# Editing a nanobody against a CARD domain-containing protein

The surface that this nanobody covered was largely helical and hydrophobic. It belonged to a CARD domain-containing protein from the fish group Percomorphaceae. A stretch rich in phenylalanine and leucine lay beside a second helical segment, which offered small nonpolar side chains, a tyrosine, an aspartate and a lysine.

Target sequence: MDNAGHIYNFNMFFYVLLFQTAKFVDDNKAALFQRVSEVMAIVDKLGDMVHSETYSVILSKQTSQDQMRELFQRTLRSGGVVVKAAFYDILKKDHASLVKSLGKSCCC

Starting nanobody: QLQLVESGGGLVQAGGSMRLSCAASGSSSSSHMGWHRQAPGKQRELVAAISSIGTLYDDSVKGRFTISRDNTKNTVYLQMNSLKVEDTAVYYCARLDLGSRLKVYWGQGTQVTVSS

Predicted starting complex, target first:
Amino acid sequence: MDNAGHIYNFNMFFYVLLFQTAKFVDDNKAALFQRVSEVMAIVDKLGDMVHSETYSVILSKQTSQDQMRELFQRTLRSGGVVVKAAFYDILKKDHASLVKSLGKSCCC
Amino acid sequence: QLQLVESGGGLVQAGGSMRLSCAASGSSSSSHMGWHRQAPGKQRELVAAISSIGTLYDDSVKGRFTISRDNTKNTVYLQMNSLKVEDTAVYYCARLDLGSRLKVYWGQGTQVTVSS
């Protein structure tokens, strides 16, 4: 069981989609900071992925931009691919037009 | 609490079509679902996967199978066209739960039999 293959009866394809999602989030960091509003709604939906101390820090920020910076620096950066994928899922549902516009920016 | 229920399997002639459905119960923000299959004497293998960012297919089914999702029903579908005898297998729905450290939940499976 000590090899990656067994607890990873996941097909590698789930990991491919997870990594694509995390890359999307990282590649669009600047736009996300500028354009995402209602950040606490996102934080609430992330649930226990957000540490209680981090929740309080984010809540204390006066702008959505600063809230996003804290969320990114503390939760997304430390949580890696899994937390970034959860964040993307929330964005796709709640900020669909933003996600769509960012997805059209790459073609070369 | 999370349950996956497959439906739509059965017997079909080669060249035919069939659509599988998988309804997921429970609350989750995860959009990562897929279909696997297991033929007699073979290992379970991925057929198709879908998430909010895109889809993936095994090369053996690309162009013939289409995975899709109805977000309002928490249901994922596998449309299988141009079926071949080698597609005969038990098809399993799977869901990756991001909140439980990448735990995969499996359905009970549905038999698809393609006769010549």

All structures and binding outcomes here were computed, and none was measured. Residues are numbered sequentially along each chain, without an antibody numbering scheme.

All three binding loops took part. CDR1 reached target F14 and D89, CDR2 lay along the helix from target F13 to F24 and extended to Y88, D89 and K92, and CDR3 covered target F10, F14, L18 and the patch around V82. A script made each candidate by editing the parent sequence, meaning the best design up to that point.

## Candidate 1: L102I

Binder L102, in CDR3, rested against target V82. Exchanging it for isoleucine probably left the nanobody binding about as tightly, according to the prediction.

I102 kept that contact, while binder H36 met target F10 and binder S100 hydrogen-bonded to target D48. The site seemed to accept either branching pattern, but the extra contacts brought no clear benefit and the edit was dropped.

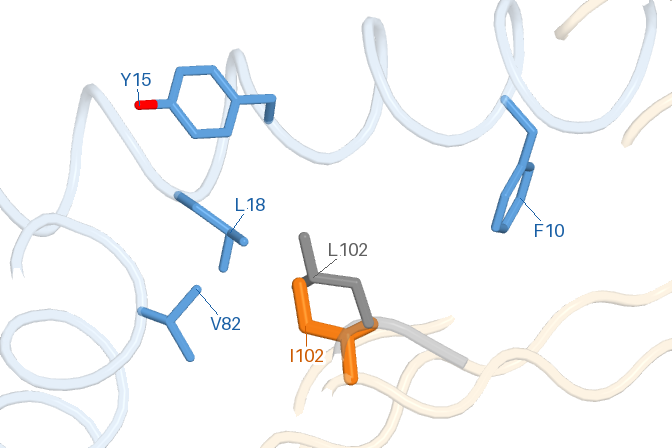
L102I is shown with the old side chain in gray, the new one in orange, and target F10, Y15, L18 and V82 in blue. Each close-up shows one of several predicted models, with close polar atoms joined by dashes; only those that persist from model to model count as bonds in the text.

## Candidate 2: S52K

In CDR2, S52 sat against target Y88 and K92, with a hydrogen bond to D89 and a backbone hydrogen bond to K92. When S52K was introduced into the parent sequence, predicted binding declined sharply.

The complex could not be modelled reliably. Lysine may have been too long for the space, and its charge may have repelled target K92. Serine stayed.

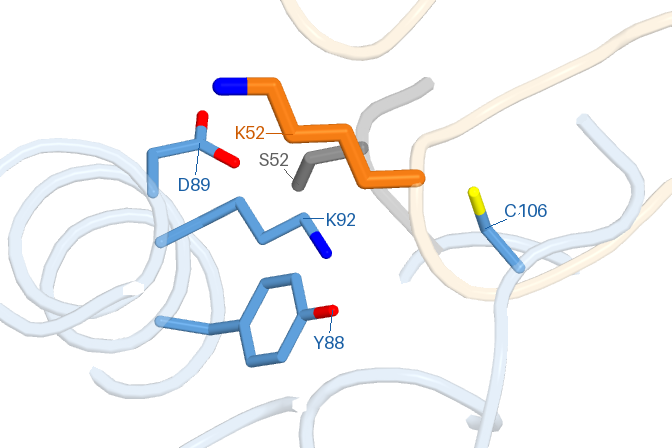
S52K is shown beside target Y88, D89 and K92.

## Candidate 3: S30K and L102Y

S30 in CDR1 had no consistent partner, whereas L102 touched target V82. With S30K and L102Y in place, the target was predicted to be engaged far worse than by the parent sequence.

No dependable binding geometry emerged, and both edits were discarded. Tyrosine might have crowded a site that accepted leucine and isoleucine, but the lysine could also have been responsible.

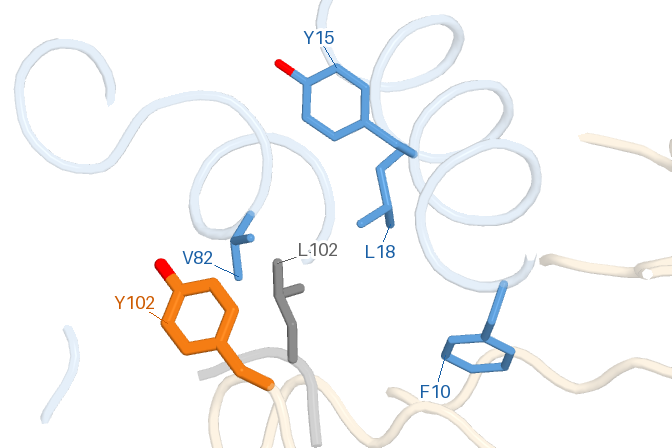
L102Y is shown among target F10, Y15, L18 and V82.

## Candidate 4: S29R and L96V

S29 in CDR1 made no lasting contact, and L96 in CDR3 lay against target F14 and L18. Put simply, these edits were predicted to make the binder stick less tightly.

R29 formed a salt bridge with target D48. V96 touched target F10 and F14 but no longer L18, and binder S52 lost its packing against target K92. An exposed charge pair may have been poor compensation for lost packing. Neither edit was kept.

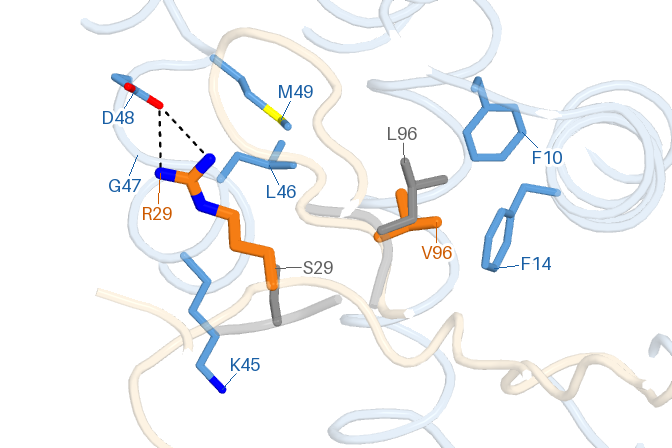
L96V and S29R are shown with target F10, F14 and D48.

## Candidate 5: G34V

G34 in CDR1 only grazed target F14. Valine here probably left the nanobody binding less tightly, as modelled.

The binder's placement was uncertain, so contacts could not explain the loss. Glycine, which was retained, may have left room for the target's aromatic ring.

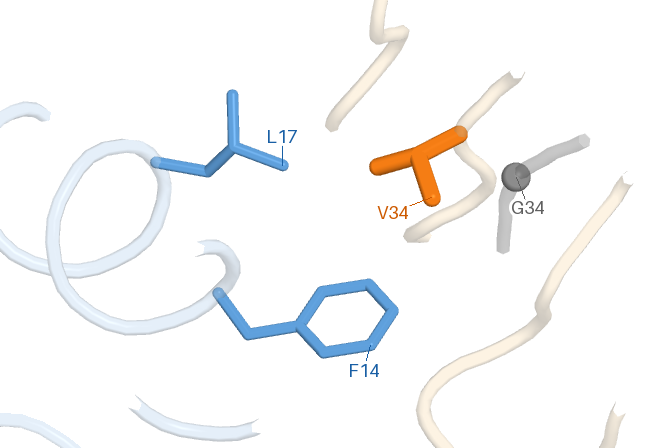
G34V is shown near target F14 and L17.

## Candidate 6: L98V

L98 in CDR3 covered target V82, A85 and A86. Compared with the parent sequence, the binder carrying L98V showed a large loss of predicted affinity.

It had no well-defined position on the target and was set aside. Valine is hydrophobic but shorter than leucine, and perhaps could not reach a patch made of such small side chains.

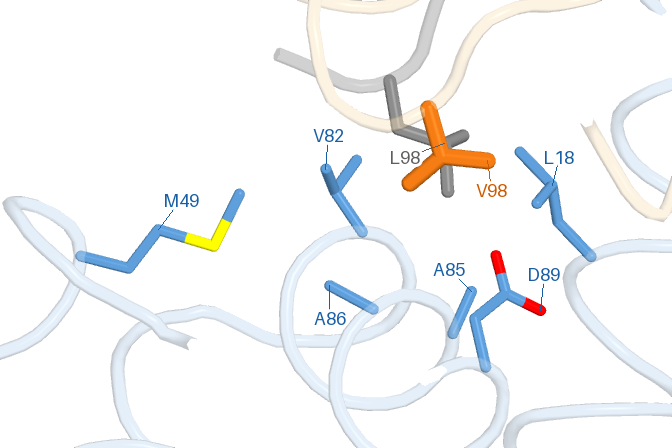
L98V is shown facing target V82, A85 and A86.

## Candidate 7: I53L

I53 in CDR2 nestled among target Q20, T21, F24 and Y88. When leucine replaced it, computed binding fell steeply.

No trustworthy arrangement was found, and isoleucine stayed. Because the two residues are isomers, the result suggested that shape mattered here, particularly the branch close to the backbone.

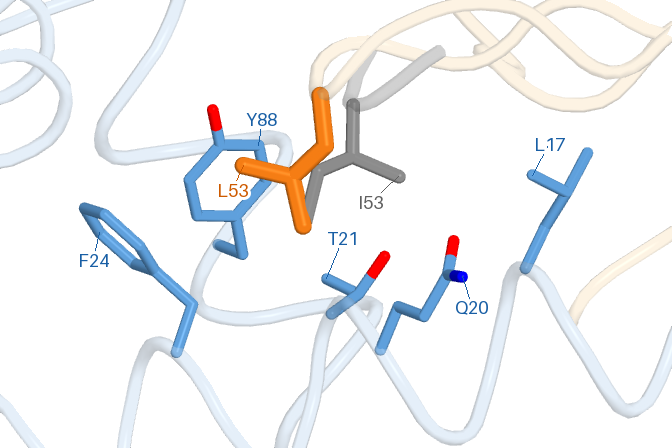
I53L is shown among target Q20, T21, F24 and Y88.

## Candidate 8: I53V and L56A

These CDR2 edits shortened I53, in the site beside target F24 and Y88, and L56, which lay across target F13, V16 and L17. With both in place, modelled engagement was far worse than for the parent sequence.

The new contacts could not be assigned, and the pair was dropped. Lost hydrophobic surface was a plausible cause, although each edit's share was unknown.

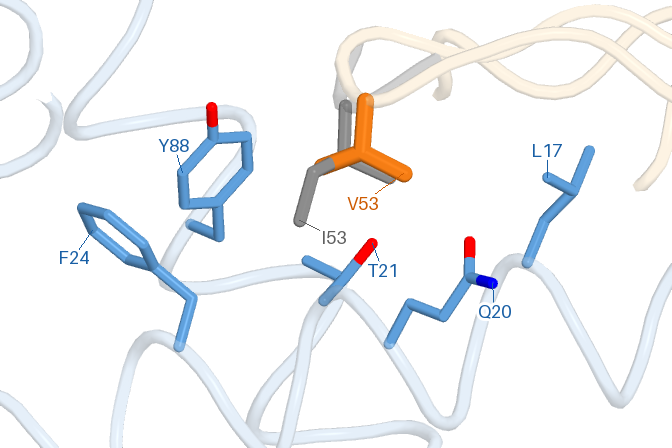
I53V is shown with target L17, Q20, T21, F24 and Y88.

## Candidate 9: G54M and G99N

G54 in CDR2 brushed target L17, and G99 in CDR3 brushed target M49. Giving them side chains was predicted to make the binder stick less tightly.

M54 lay against target L17 and Q20, N99 still hardly reached target M49, and binder H32 gained target L17. However, packing was lost between binder A49 and target F14, binder S52 and target K92, and binder I53 and target Q20. The added bulk may have unsettled CDR2. Both glycines stayed.

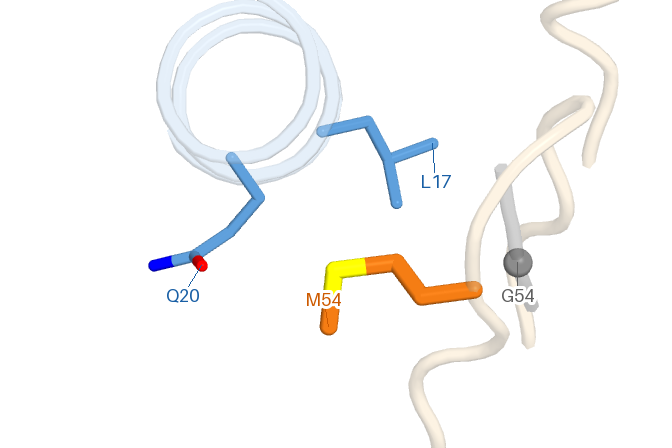
G54M is shown beside target L17 and Q20.

## Candidate 10: L98D

This edit put aspartate where CDR3's L98 had covered target V82, A85 and A86. Relative to the parent sequence, the candidate showed a large loss of computed affinity.

It could not be placed with confidence and was discarded. Burying a charge against nonpolar residues was probably costly, and aspartate, like valine, lacked leucine's hydrophobic reach.

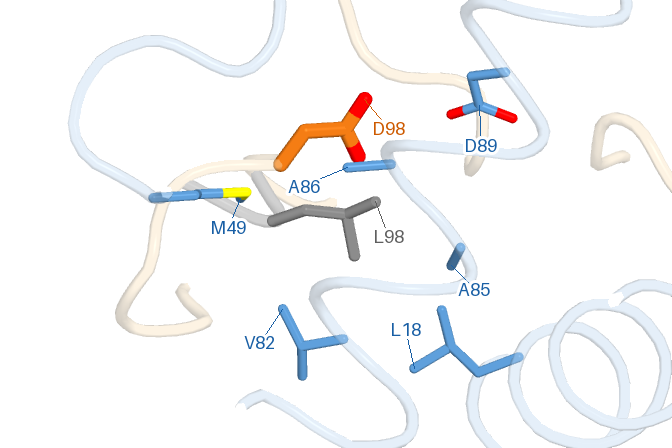
L98D is laid onto the parent sequence's pose, near target V82, A85, A86 and D89.

## Candidate 11: G34Y and S51L

G34 in CDR1 skimmed target F14, while S51 in CDR2 rested on target L17. Enlarging both probably left the nanobody binding far less tightly, by the prediction.

The docking geometry was unresolved, and neither edit was kept. Crowding would agree with the G34V result, though the leucine might have contributed too.

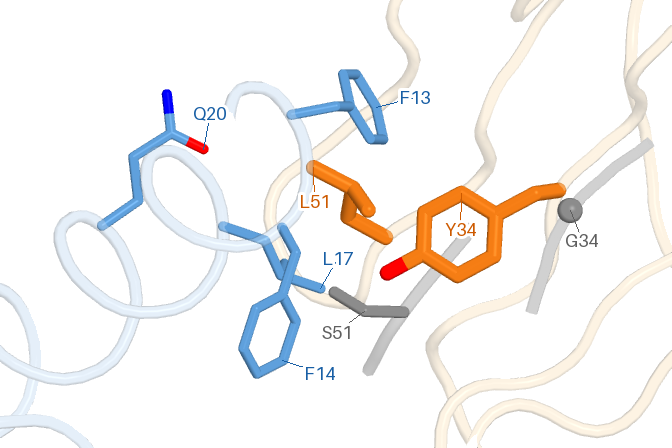
G34Y and S51L are shown with target F13, F14 and L17.

## Candidate 12: A49F

The methyl group of binder A49, in CDR2, met target F14. When phenylalanine was introduced there, predicted binding declined greatly.

No reliable complex emerged, so alanine remained. Aromatic rings often pair well, but this one probably had too little room against the target helix.

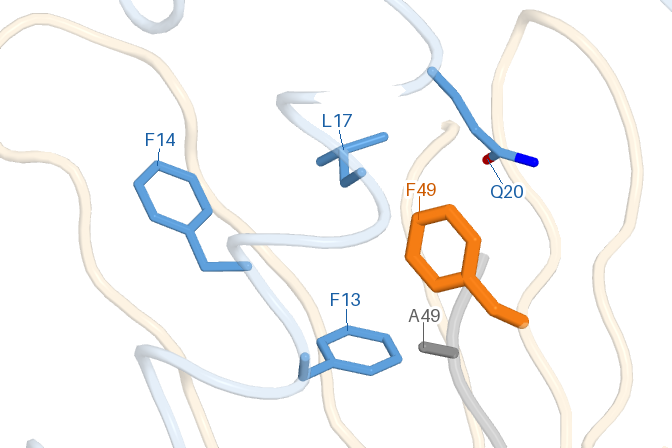
A49F is shown near target F13, F14 and L17.

## Candidate 13: I50L and S52G

In CDR2, I50 scarcely reached target L17, while S52 contacted target Y88, D89 and K92. With I50L and S52G in place, the target was predicted to be engaged about as well as by the parent sequence.

L50 remained peripheral, G52 kept only the backbone hydrogen bond to target K92, and binder H36 met target F10. Smallness at position 52 may thus have mattered more than the hydroxyl, unless L50 compensated. The parent sequence was unchanged.

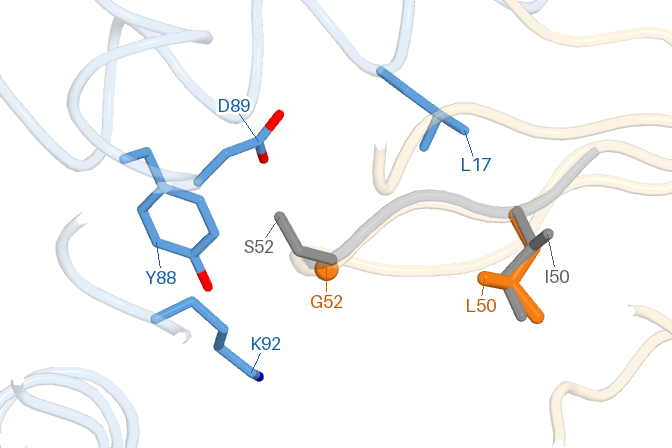
S52G and I50L are shown with target L17, Y88, D89 and K92.

## Candidate 14: S100P and V104Q

In CDR3, S100 had no stable contact and V104 leaned on target F10. Put simply, S100P and V104Q made the binder stick more tightly in the prediction.

P100 settled against target D48 and M49, and Q104 kept the contact with target F10. Binder H36 also met that ring, as it had in candidates that gained nothing. Proline may have stiffened the loop, and glutamine may have suited the partly polar target loop nearby, but their effects were not separated. Both edits entered the parent sequence.

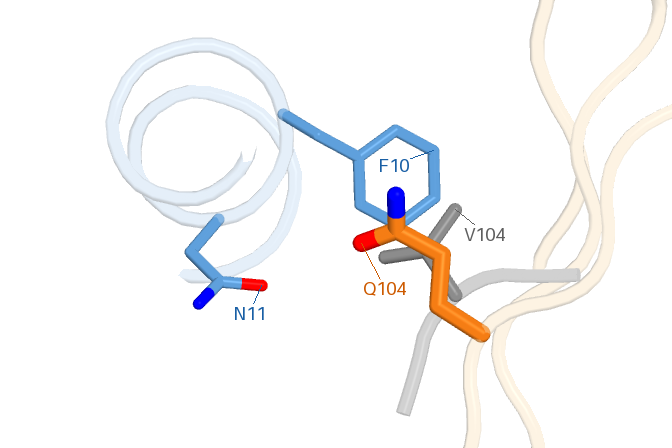
V104Q is shown beside target F10 and N11.

## Candidate 15: M33W and S51F

M33 in CDR1 lightly touched target F14, and S51 in CDR2 sat on target L17. Compared with the new parent sequence, the binder carrying both aromatic replacements showed a loss of predicted affinity.

W33 remained marginal. F51 spread across target F14, L17 and L18, while binder H32 lost target F14. The new ring may have displaced a useful neighbour, or tryptophan may have strained the fold. Neither was carried forward.

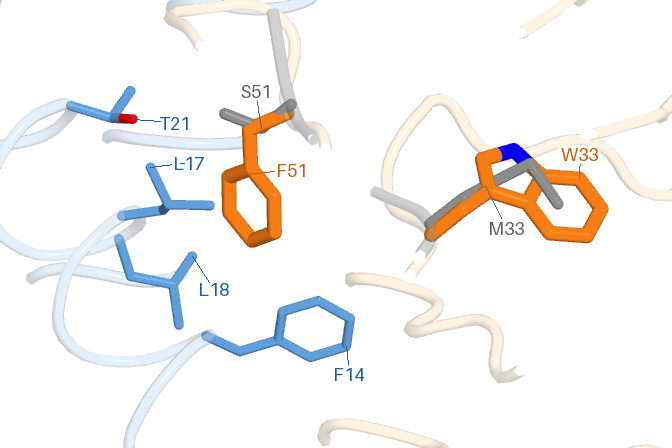
S51F and M33W are shown with target F14, L17, L18 and T21.

## Candidate 16: Q104M

Q104 in CDR3 lay against target F10. Methionine in its place probably left modelled binding about as tight.

M104 touched target N11 and F14 instead, and binder A94 lost a contact with target F10. This looked like an even trade at a tolerant position, and glutamine stayed.

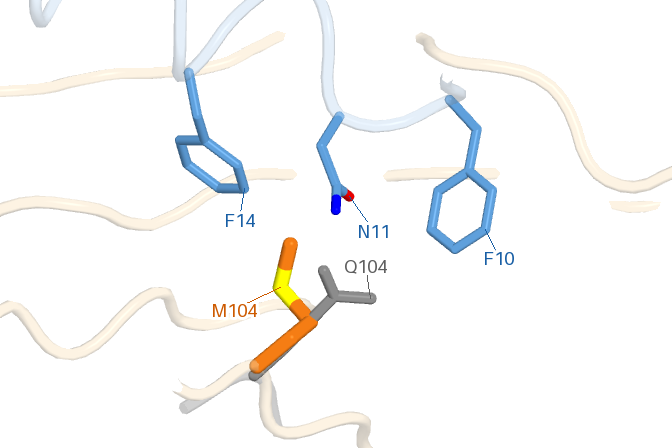
Q104M is shown with target F10, N11 and F14.

## Candidate 17: H32Y

H32 in CDR1 touched target F14 and, in this parent sequence, hydrogen-bonded to target D89. When H32Y was introduced, predicted binding improved.

Y32 contacted target F14, L17, L18 and A85 and hydrogen-bonded to T21. Binder S31 gained a backbone hydrogen bond to target D89, and framework residues H36 and L46 met target N11. Binder H36 and A94 let go of target F10, as binder L98 did of target L18. The larger ring probably filled the hydrophobic space between the helices while its hydroxyl found a polar partner. H32Y joined the parent sequence.

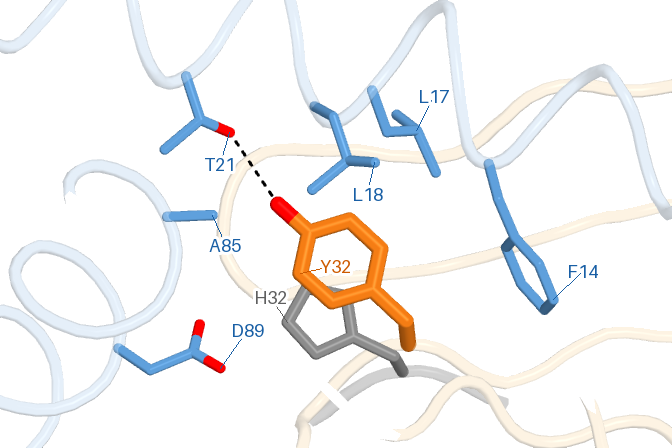
H32Y is shown among target F14, L17, L18, T21, A85 and D89.

## Candidate 18: S52E

S52 in CDR2 still lay against target Y88 and K92 and hydrogen-bonded to D89. With glutamate in place, the target was predicted to be engaged far worse than by the parent sequence.

E52 kept the packing and the backbone bond to target K92, but lost the bond to D89. Binder S31 also lost its backbone bond to target D89, binder Y32 left target A85, and binder I53 left target T21. New contacts from binder L98 to target L18 and binder P100 to target D48 did not compensate. Since lysine had also fared badly, size was the likely shared problem, perhaps compounded here by repulsion from target D89. Serine was retained.

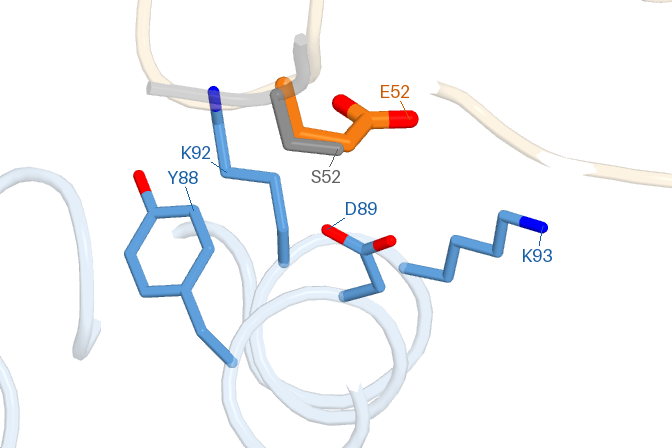
S52E is shown beside target Y88, D89, K92 and K93.

## Candidate 19: S31A and A49G

S31 in CDR1 held target D89 through side-chain and backbone hydrogen bonds, and A49 in CDR2 touched target F13 and F14. Trimming both was predicted to make the binder stick far less tightly.

A31 only grazed target D89, and G49 only grazed target F13 and L17. Binder Y32 exchanged target L17, T21 and A85 for packing and a hydrogen bond with D89, while binder H36 regained target F10. Either edit may have disturbed the tyrosine's seating, and both were dropped.

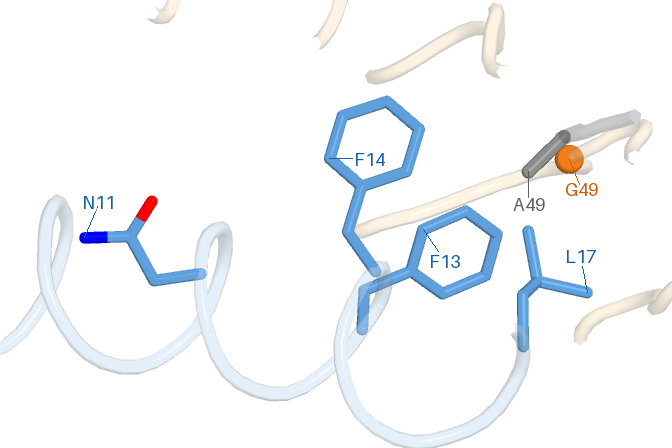
A49G is shown near target N11, F13, F14 and L17.

## The final design

The best design carried H32Y, S100P and V104Q. It was predicted to bind far better than the starting nanobody, with a confidently modelled interface.

Final sequence: QLQLVESGGGLVQAGGSMRLSCAASGSSSSSYMGWHRQAPGKQRELVAAISSIGTLYDDSVKGRFTISRDNTKNTVYLQMNSLKVEDTAVYYCARLDLGPRLKQYWGQGTQVTVSS

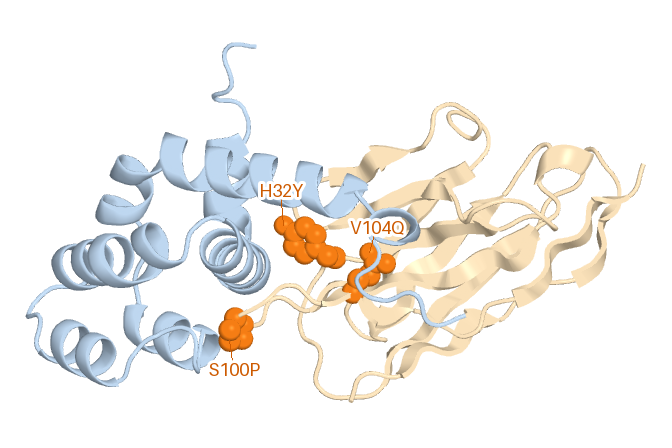
The whole final complex is shown with the target in pale blue, the binder in pale orange, and the side chains changed by H32Y, S100P and V104Q as orange spheres.

## What this target wants from a binder

The predictions favored closely fitted hydrophobic cover over target F14, L17 and L18. Tyrosine at binder position 32, the only edit to give a gain by itself, supplied that cover along with a hydrogen bond to target T21. Binder I53 beside target F24 and Y88, and binder L98 over target V82, A85 and A86, did not tolerate even the close relatives tried. Binder L56 and L96 also appeared worth keeping, though each was changed only in a pair.

Between these anchors, the predictions favored small binder residues: G34, A49, S51 and S52, with S31 bonding to target D89. The evidence for S31 and S51 likewise came from paired edits.

Farther along CDR3, the binder had more freedom. Position 102 accepted leucine or isoleucine, and 104 accepted glutamine or methionine. P100 and Q104 were favored together, and in the final model Q104 hydrogen-bonded to the backbone of target N9 and N11, whereas P100 was not among the steady contacts.

The predictions disfavored bulk at binder positions 34 and 49, long charged side chains at 52, altered branching at 53, and a shorter or charged residue at 98. New contacts did not pay when they cost the binder its close fit on the target's helices.